Designing a nanobody against a Pseudomonadaceae DUF2188 protein

The target is a DUF2188 domain-containing protein from Pseudomonadaceae: MTLALKCIVKFDGAGFWTNTVKGKRASCTANDRTAAERLADRLFGEGKATVKQQSSEPGDRDKYIASRWLLTGEALLSGQEQSHA

The starting nanobody, numbered sequentially like the target, is: QVQLVESGGGLVQAGGSLRLSCAVSGRTSSIYTVGWFRQAPGKEREFVATIMWSGGWILYADSVKGRFTISRDTAKNMVFLQMNSLKIEDTALYYCAVRLKTTPGRGTSPEGYAYWGQGTQVTVSS

A model of the two together, with the target as the first chain:
Amino acid sequence: MTLALKCIVKFDGAGFWTNTVKGKRASCTANDRTAAERLADRLFGEGKATVKQQSSEPGDRDKYIASRWLLTGEALLSGQEQSHA
Amino acid sequence: QVQLVESGGGLVQAGGSLRLSCAVSGRTSSIYTVGWFRQAPGKEREFVATIMWSGGWILYADSVKGRFTISRDTAKNMVFLQMNSLKIEDTALYYCAVRLKTTPGRGTSPEGYAYWGQGTQVTVSS
């Protein structure tokens, strides 16, 4: 079953961080796309999801939202959330 | 080894504007961000704004948002702080500083910045 999840990526002065999605979060010092890709890997399994940048929304700049992403992959049917520390 | 020299400080009336400059030299390939901090007498050094050197991503302190603009010219190794609508509370010694790549910790904390300029004084009078 295909599942699509949304995330945002913010710049905090030291790197790019996603919000928390299904208990998972990711970051990248270098860029926002890589942060989103790492979150997708944590949600769906490494290399098993795609990311697509979404349009910005009013107020994003003022909230330091660098980008918005749609993360698409095959849902796990076991009910187990993937949580990594 | 990165060297920083601030300029552009001075005396200005409340509501006025100033533009600060930071000349950056040395091994600029190691720079992650260049930031502005300020310190008023008797207070701790306070974050103002920072800009990612390679990508141009920006963060401001809430107290200056909408009034101050940070920018950079990487070809000339310069960072600027345009300060508009200045308030008496903006009076401080203003420093530019460099955060290196791979530095852990908060991007708004002075402890994360490895190299500092000597500072340039901004004084806002009523």

Every structure and binding outcome here is a prediction from modelling, not a measurement.

The first variant combines Y32->L and W57->I in the binder. Y32, in CDR1, touches the target's F11, A14 and T29 and hydrogen-bonds to the backbone of A14, G15 and T29. W57, in CDR2, rests against target F11, F16 and A66. Is the pair likely to strengthen binding? No, it probably weakens it greatly. No reliable pose emerges, perhaps because both rings and the tyrosine hydroxyl disappear together.

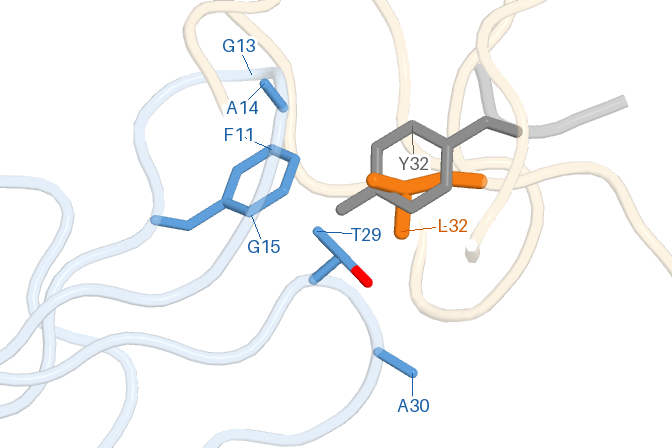
Y32->L near target F11, A14, G15 and T29, with the old side chain gray, the new one orange and target residues blue. Here and below, any dashes link polar atoms that lie close in one sampled model; the description keeps to bonds found in a majority of the models.

In CDR3, R99 grazes the target's G13 and A14, and G107 grazes those and D12. Are R99->S and G107->S together a gain, a loss or a wash? A large predicted loss, with no dependable pose. Such faint contacts do not explain it.

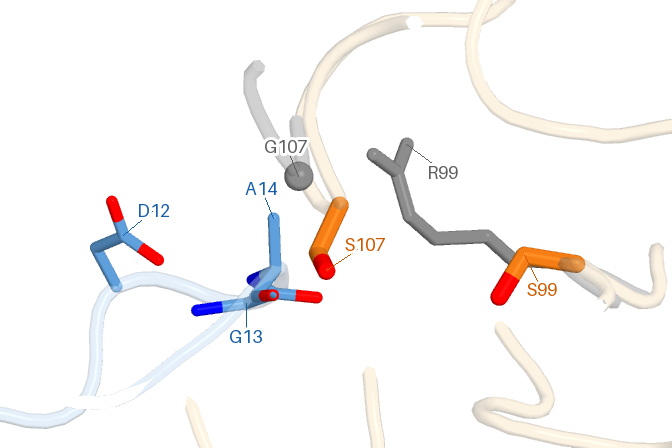
R99->S and G107->S laid onto the earlier pose, near target D12, G13 and A14.

I58, in CDR2, brushes target F11 and Y64, while T102, in CDR3, has no lasting contact. How do I58->T and T102->D affect the bound state? It is predicted to be stabilised, and this variant becomes the running best. Neither position gains a contact, and binder K65 stops leaning on target D62, so the cause is unclear.

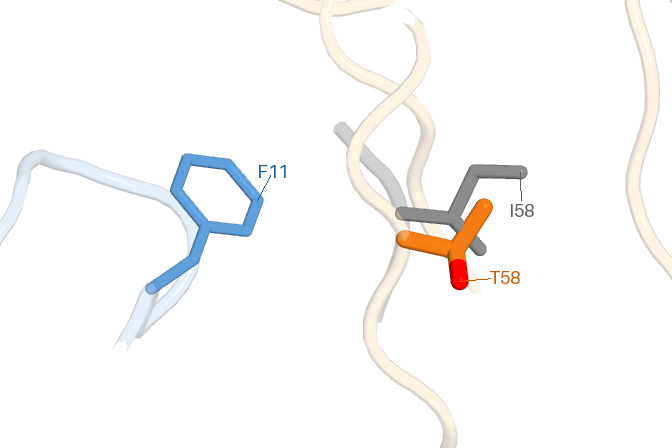
I58->T beside target F11.

L59, in CDR2, lies against target D12 and Y64, and T108, in CDR3, makes no steady contact. Would the binder bind better or worse after L59->Y and T108->V? Better, the model predicts, and both carry forward. Y59 adds target F11 and G13, and binder V108 and T50 also meet G13, though Y32 leaves F11. Fuller coverage of this target loop plausibly helps.

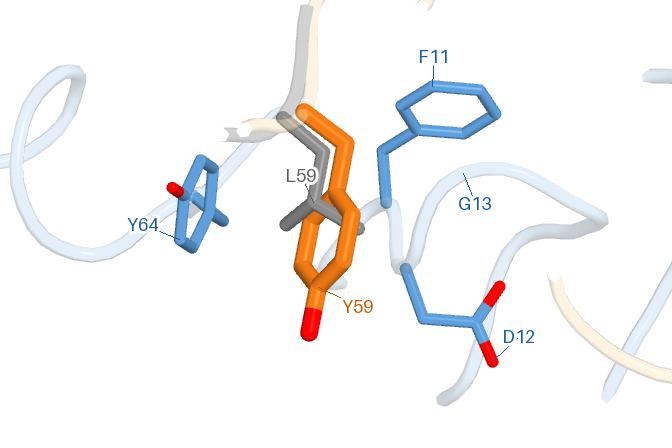
L59->Y among target F11, D12, G13 and Y64.

Binder R99 now has no steady hold on the target. Is R99->M likely to strengthen binding? No, it probably weakens it sharply, even though methionine settles against target A14. The contacts offer no explanation, but arginine may support the shape of CDR3.

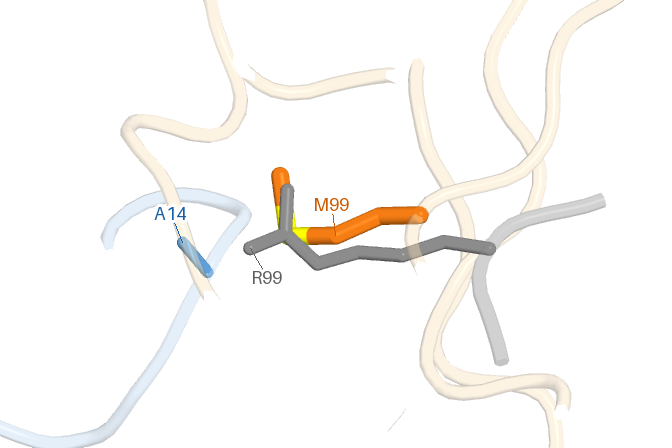
R99->M beside target A14.

T33, in CDR1, skims target F11 and G13, and V108 sits on G13. Do T33->V and V108->T make a gain, a loss or a wash? A large computed loss. V33 skims G13 and A14, and T108 lets go of G13. Binder Y32 trades its hydrogen bond to G15 for one to A30, T50 bonds to the G13 backbone, and R99 meets A14. This rearrangement may suit the target loop less well, but neither change can be blamed alone.

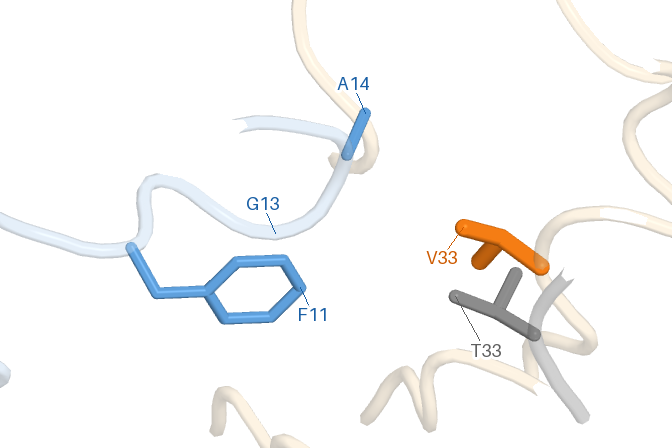
T33->V near target F11, G13 and A14.

Binder Y32 still bonds to the backbone of target A14, G15 and T29, with T33 lightly touching F11 and G13. What do Y32->W and T33->D do to the bound state? It is predicted to be strongly destabilised, and no credible pose remains. A bulkier ring without the hydroxyl could be responsible, as could a charge beside nonpolar surface.

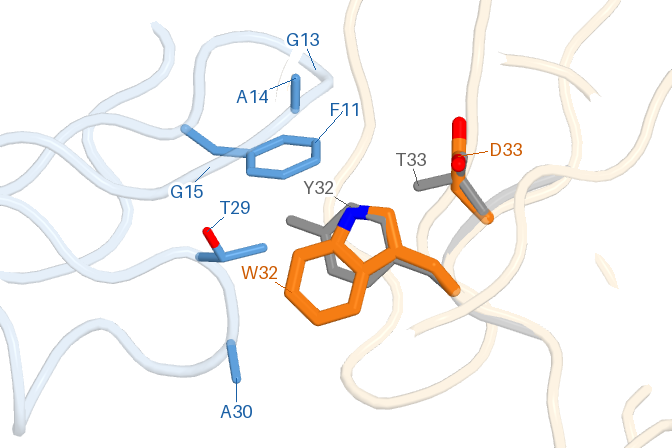
Y32->W and T33->D laid onto the earlier pose, near target F11, G13, A14, G15 and T29.

G112, in CDR3, makes no lasting target contact. Would binding be better or worse after G112->Y? Better, by prediction, and the change joins the running best. Tyrosine makes no steady contact either, so any benefit is presumably indirect, perhaps through a less flexible loop.

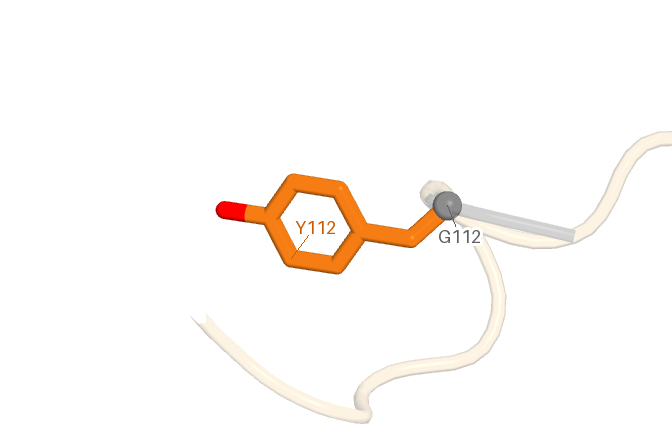
G112->Y, with no target residue close enough to draw.

Binder Y59 covers target F11, D12, G13 and Y64. Is Y59->F likely to strengthen binding? No, it is probably neutral, and tyrosine stays. Phenylalanine reaches the same residues, suggesting that the hydroxyl is dispensable here.

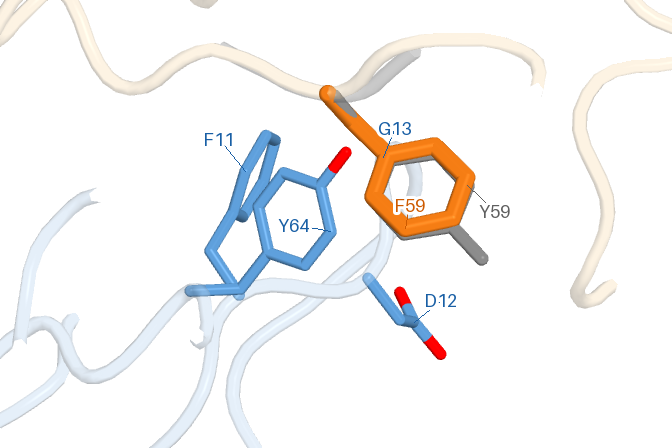
Y59->F among target F11, D12, G13 and Y64.

The next variant pairs Y59->L, at that same patch, with L100->P, at a CDR3 position lacking steady contact. Gain, loss or wash? A predicted loss. L59 falls short of target F11, binder T50 leaves G13, and R99 meets A14, while P100 stays clear of the target. The missing ring may matter, but the proline clouds the comparison.

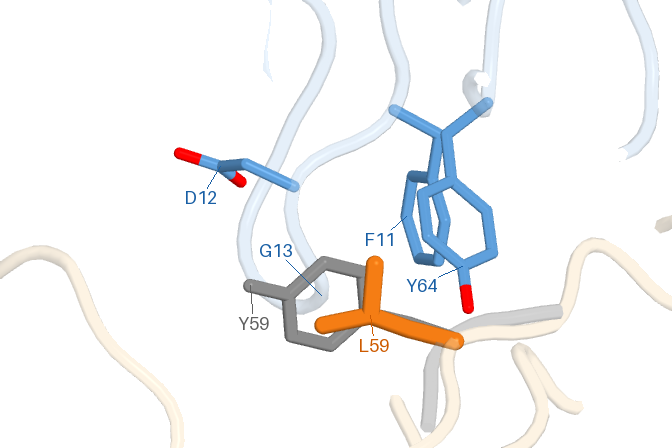
Y59->L near target F11, D12, G13 and Y64.

How does Y59->L alone, replacing the ring that spans target F11 to G13 and Y64, affect the bound state? The model has it destabilised. The same contacts shift, so no proline is needed for a loss. Since phenylalanine serves as well as tyrosine, a broad aromatic face seems to be what this position needs.

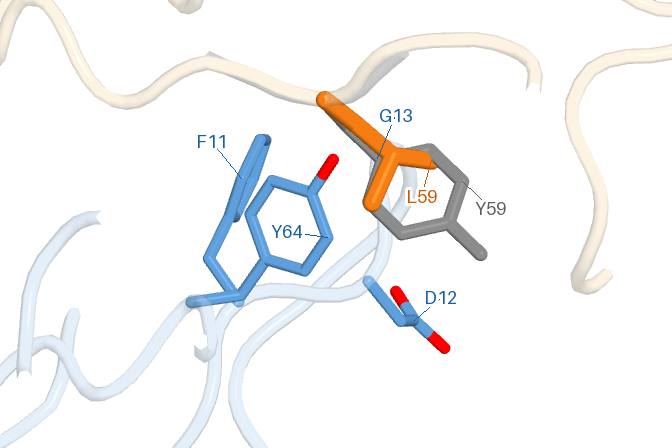
Y59->L on its own, near target F11, D12, G13 and Y64.

Binder W57 lies on target F11, F16 and A66. R106, in CDR3, forms a salt bridge with target D12 and touches W17, though it sits near the similarly charged R25. Would binding be better or worse after W57->A and R106->P? Far worse, the prediction says, with no trustworthy pose. Losing the ring, losing the charge pair or bending CDR3 could each contribute.

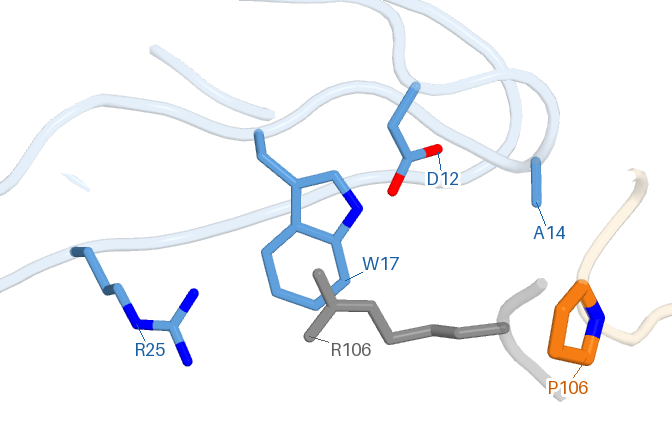
R106->P laid onto the earlier pose, near target D12, W17 and R25.

Binder Y32 holds the backbone of target A14, G15 and T29, whereas A114, in CDR3, has no steady contact. Are Y32->L and A114->D likely to strengthen binding? No, they probably weaken it. L32 touches only T29, D114 gains no contact, and binder M52 slips off target A30. Leucine cannot make side-chain hydrogen bonds, a plausible cause, though D114 may share the blame.

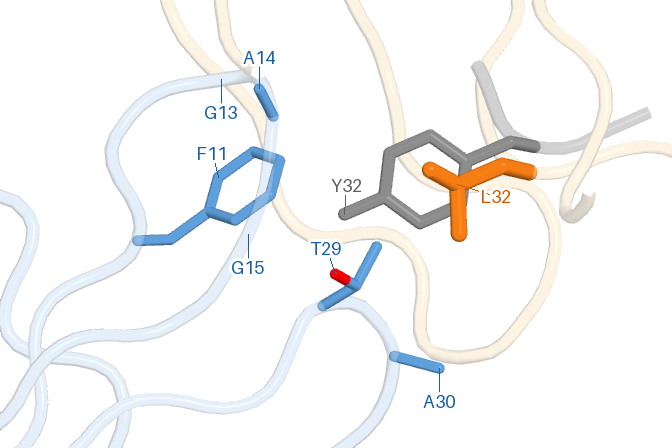
Y32->L near target A14, G15, T29 and A30.

Binder R99 just brushes target A14, and R106 pairs with D12 while touching W17. Are R99->L and R106->P a gain, a loss or a wash? A large loss in the model, which finds no convincing pose. Every replacement of R99 so far accompanies a steep drop, so this variant says little about R106 itself.

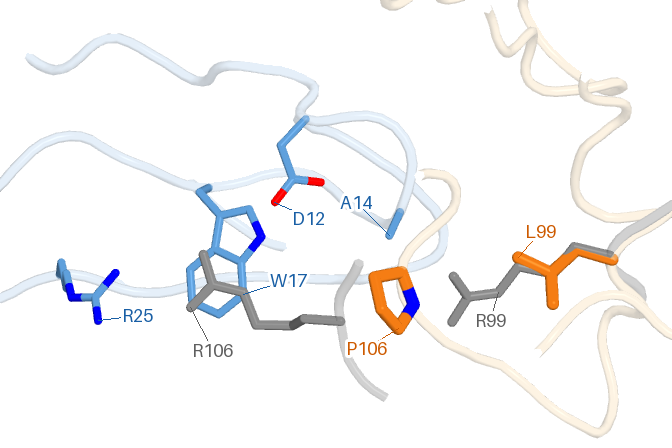
R99->L and R106->P laid onto the earlier pose, near target D12, A14, W17 and R25.

What does W57->Y, at the binder's contact with target F11, F16 and A66, do to the bound state? It is predicted to be essentially unaltered, and tryptophan stays. Tyrosine keeps these partners, so a smaller aromatic ring apparently suffices for this hydrophobic patch.

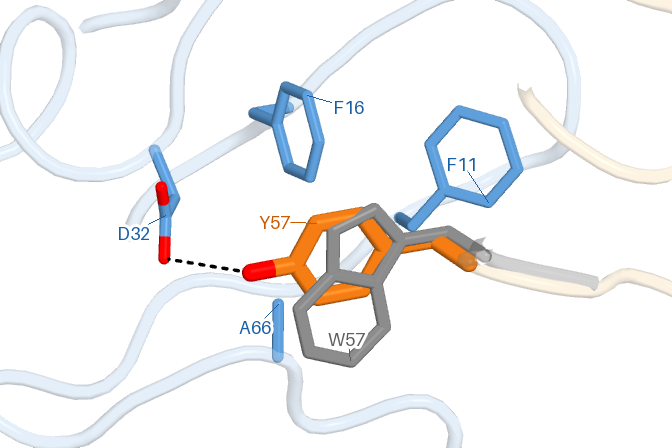
W57->Y near target F11, F16, D32 and A66.

Beside W57 and its hydrophobic patch, binder T58 grazes target F11 and Y64. Would binding be better or worse after W57->P and T58->I? Much worse, according to the model. P57 keeps F11 and F16 but misses A66, I58 still only grazes, and binder M52 loses target A30. Proline offers less surface and may distort CDR2, although the pair also undoes part of an earlier gain.

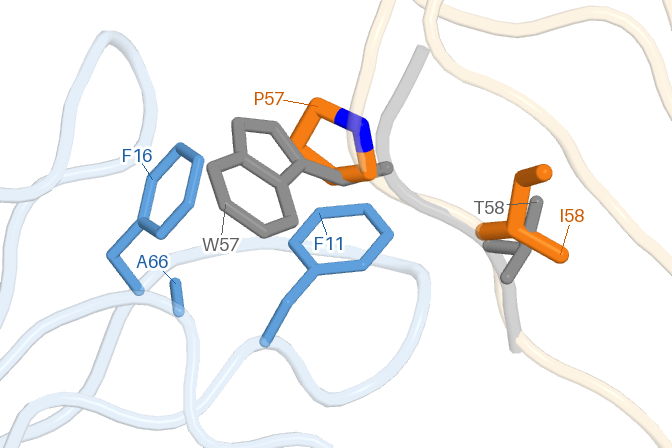
W57->P and T58->I near target F11, F16 and A66.

Is T58->F, at that same light contact with target F11 and Y64, likely to strengthen binding? No, it is probably neutral, so threonine stays. The ring reaches target R61, but an added contact evidently need not bring a predicted gain.

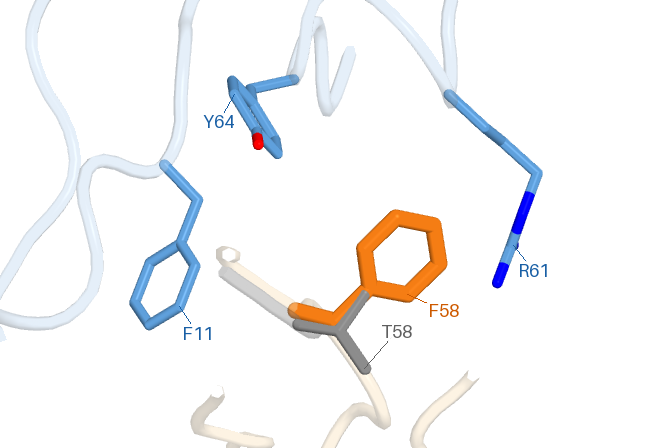
T58->F near target F11, R61 and Y64.

The best design overall carries I58->T, L59->Y, T102->D, T108->V and G112->Y, and is predicted to bind far better than the start, with a confidently modelled interface: QVQLVESGGGLVQAGGSLRLSCAVSGRTSSIYTVGWFRQAPGKEREFVATIMWSGGWTYYADSVKGRFTISRDTAKNMVFLQMNSLKIEDTALYYCAVRLKDTPGRGVSPEYYAYWGQGTQVTVSS

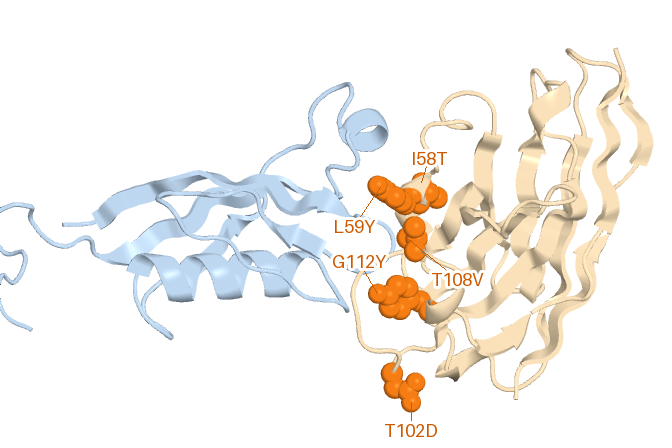
The final complex, with the target pale blue, the binder pale orange and the changed side chains as orange spheres.

The predictions favor a binder that covers the target's stretch from F11 to W17, along with Y64. They favor aromatic rings at binder position 57 (W or Y), against target F11, F16 and A66, and at 59 (Y or F), across F11, D12, G13 and Y64. Tyrosine suits position 32, where it bonds to target backbone. Binder M52 adds hydrophobic contact, T50 and V108 cover target G13, and R106 offers a positive charge to D12, though none of these is tested alone. Framework Y60 and K65, never varied, hydrogen-bond to target Y64 and D62.

The predictions also favor keeping binder R99 and Y112, despite their scant contact. They argue against leucine at 59 and, less certainly because the changes come in pairs, against nonaromatic residues at 57, replacing Y32 or T33, and proline at 106.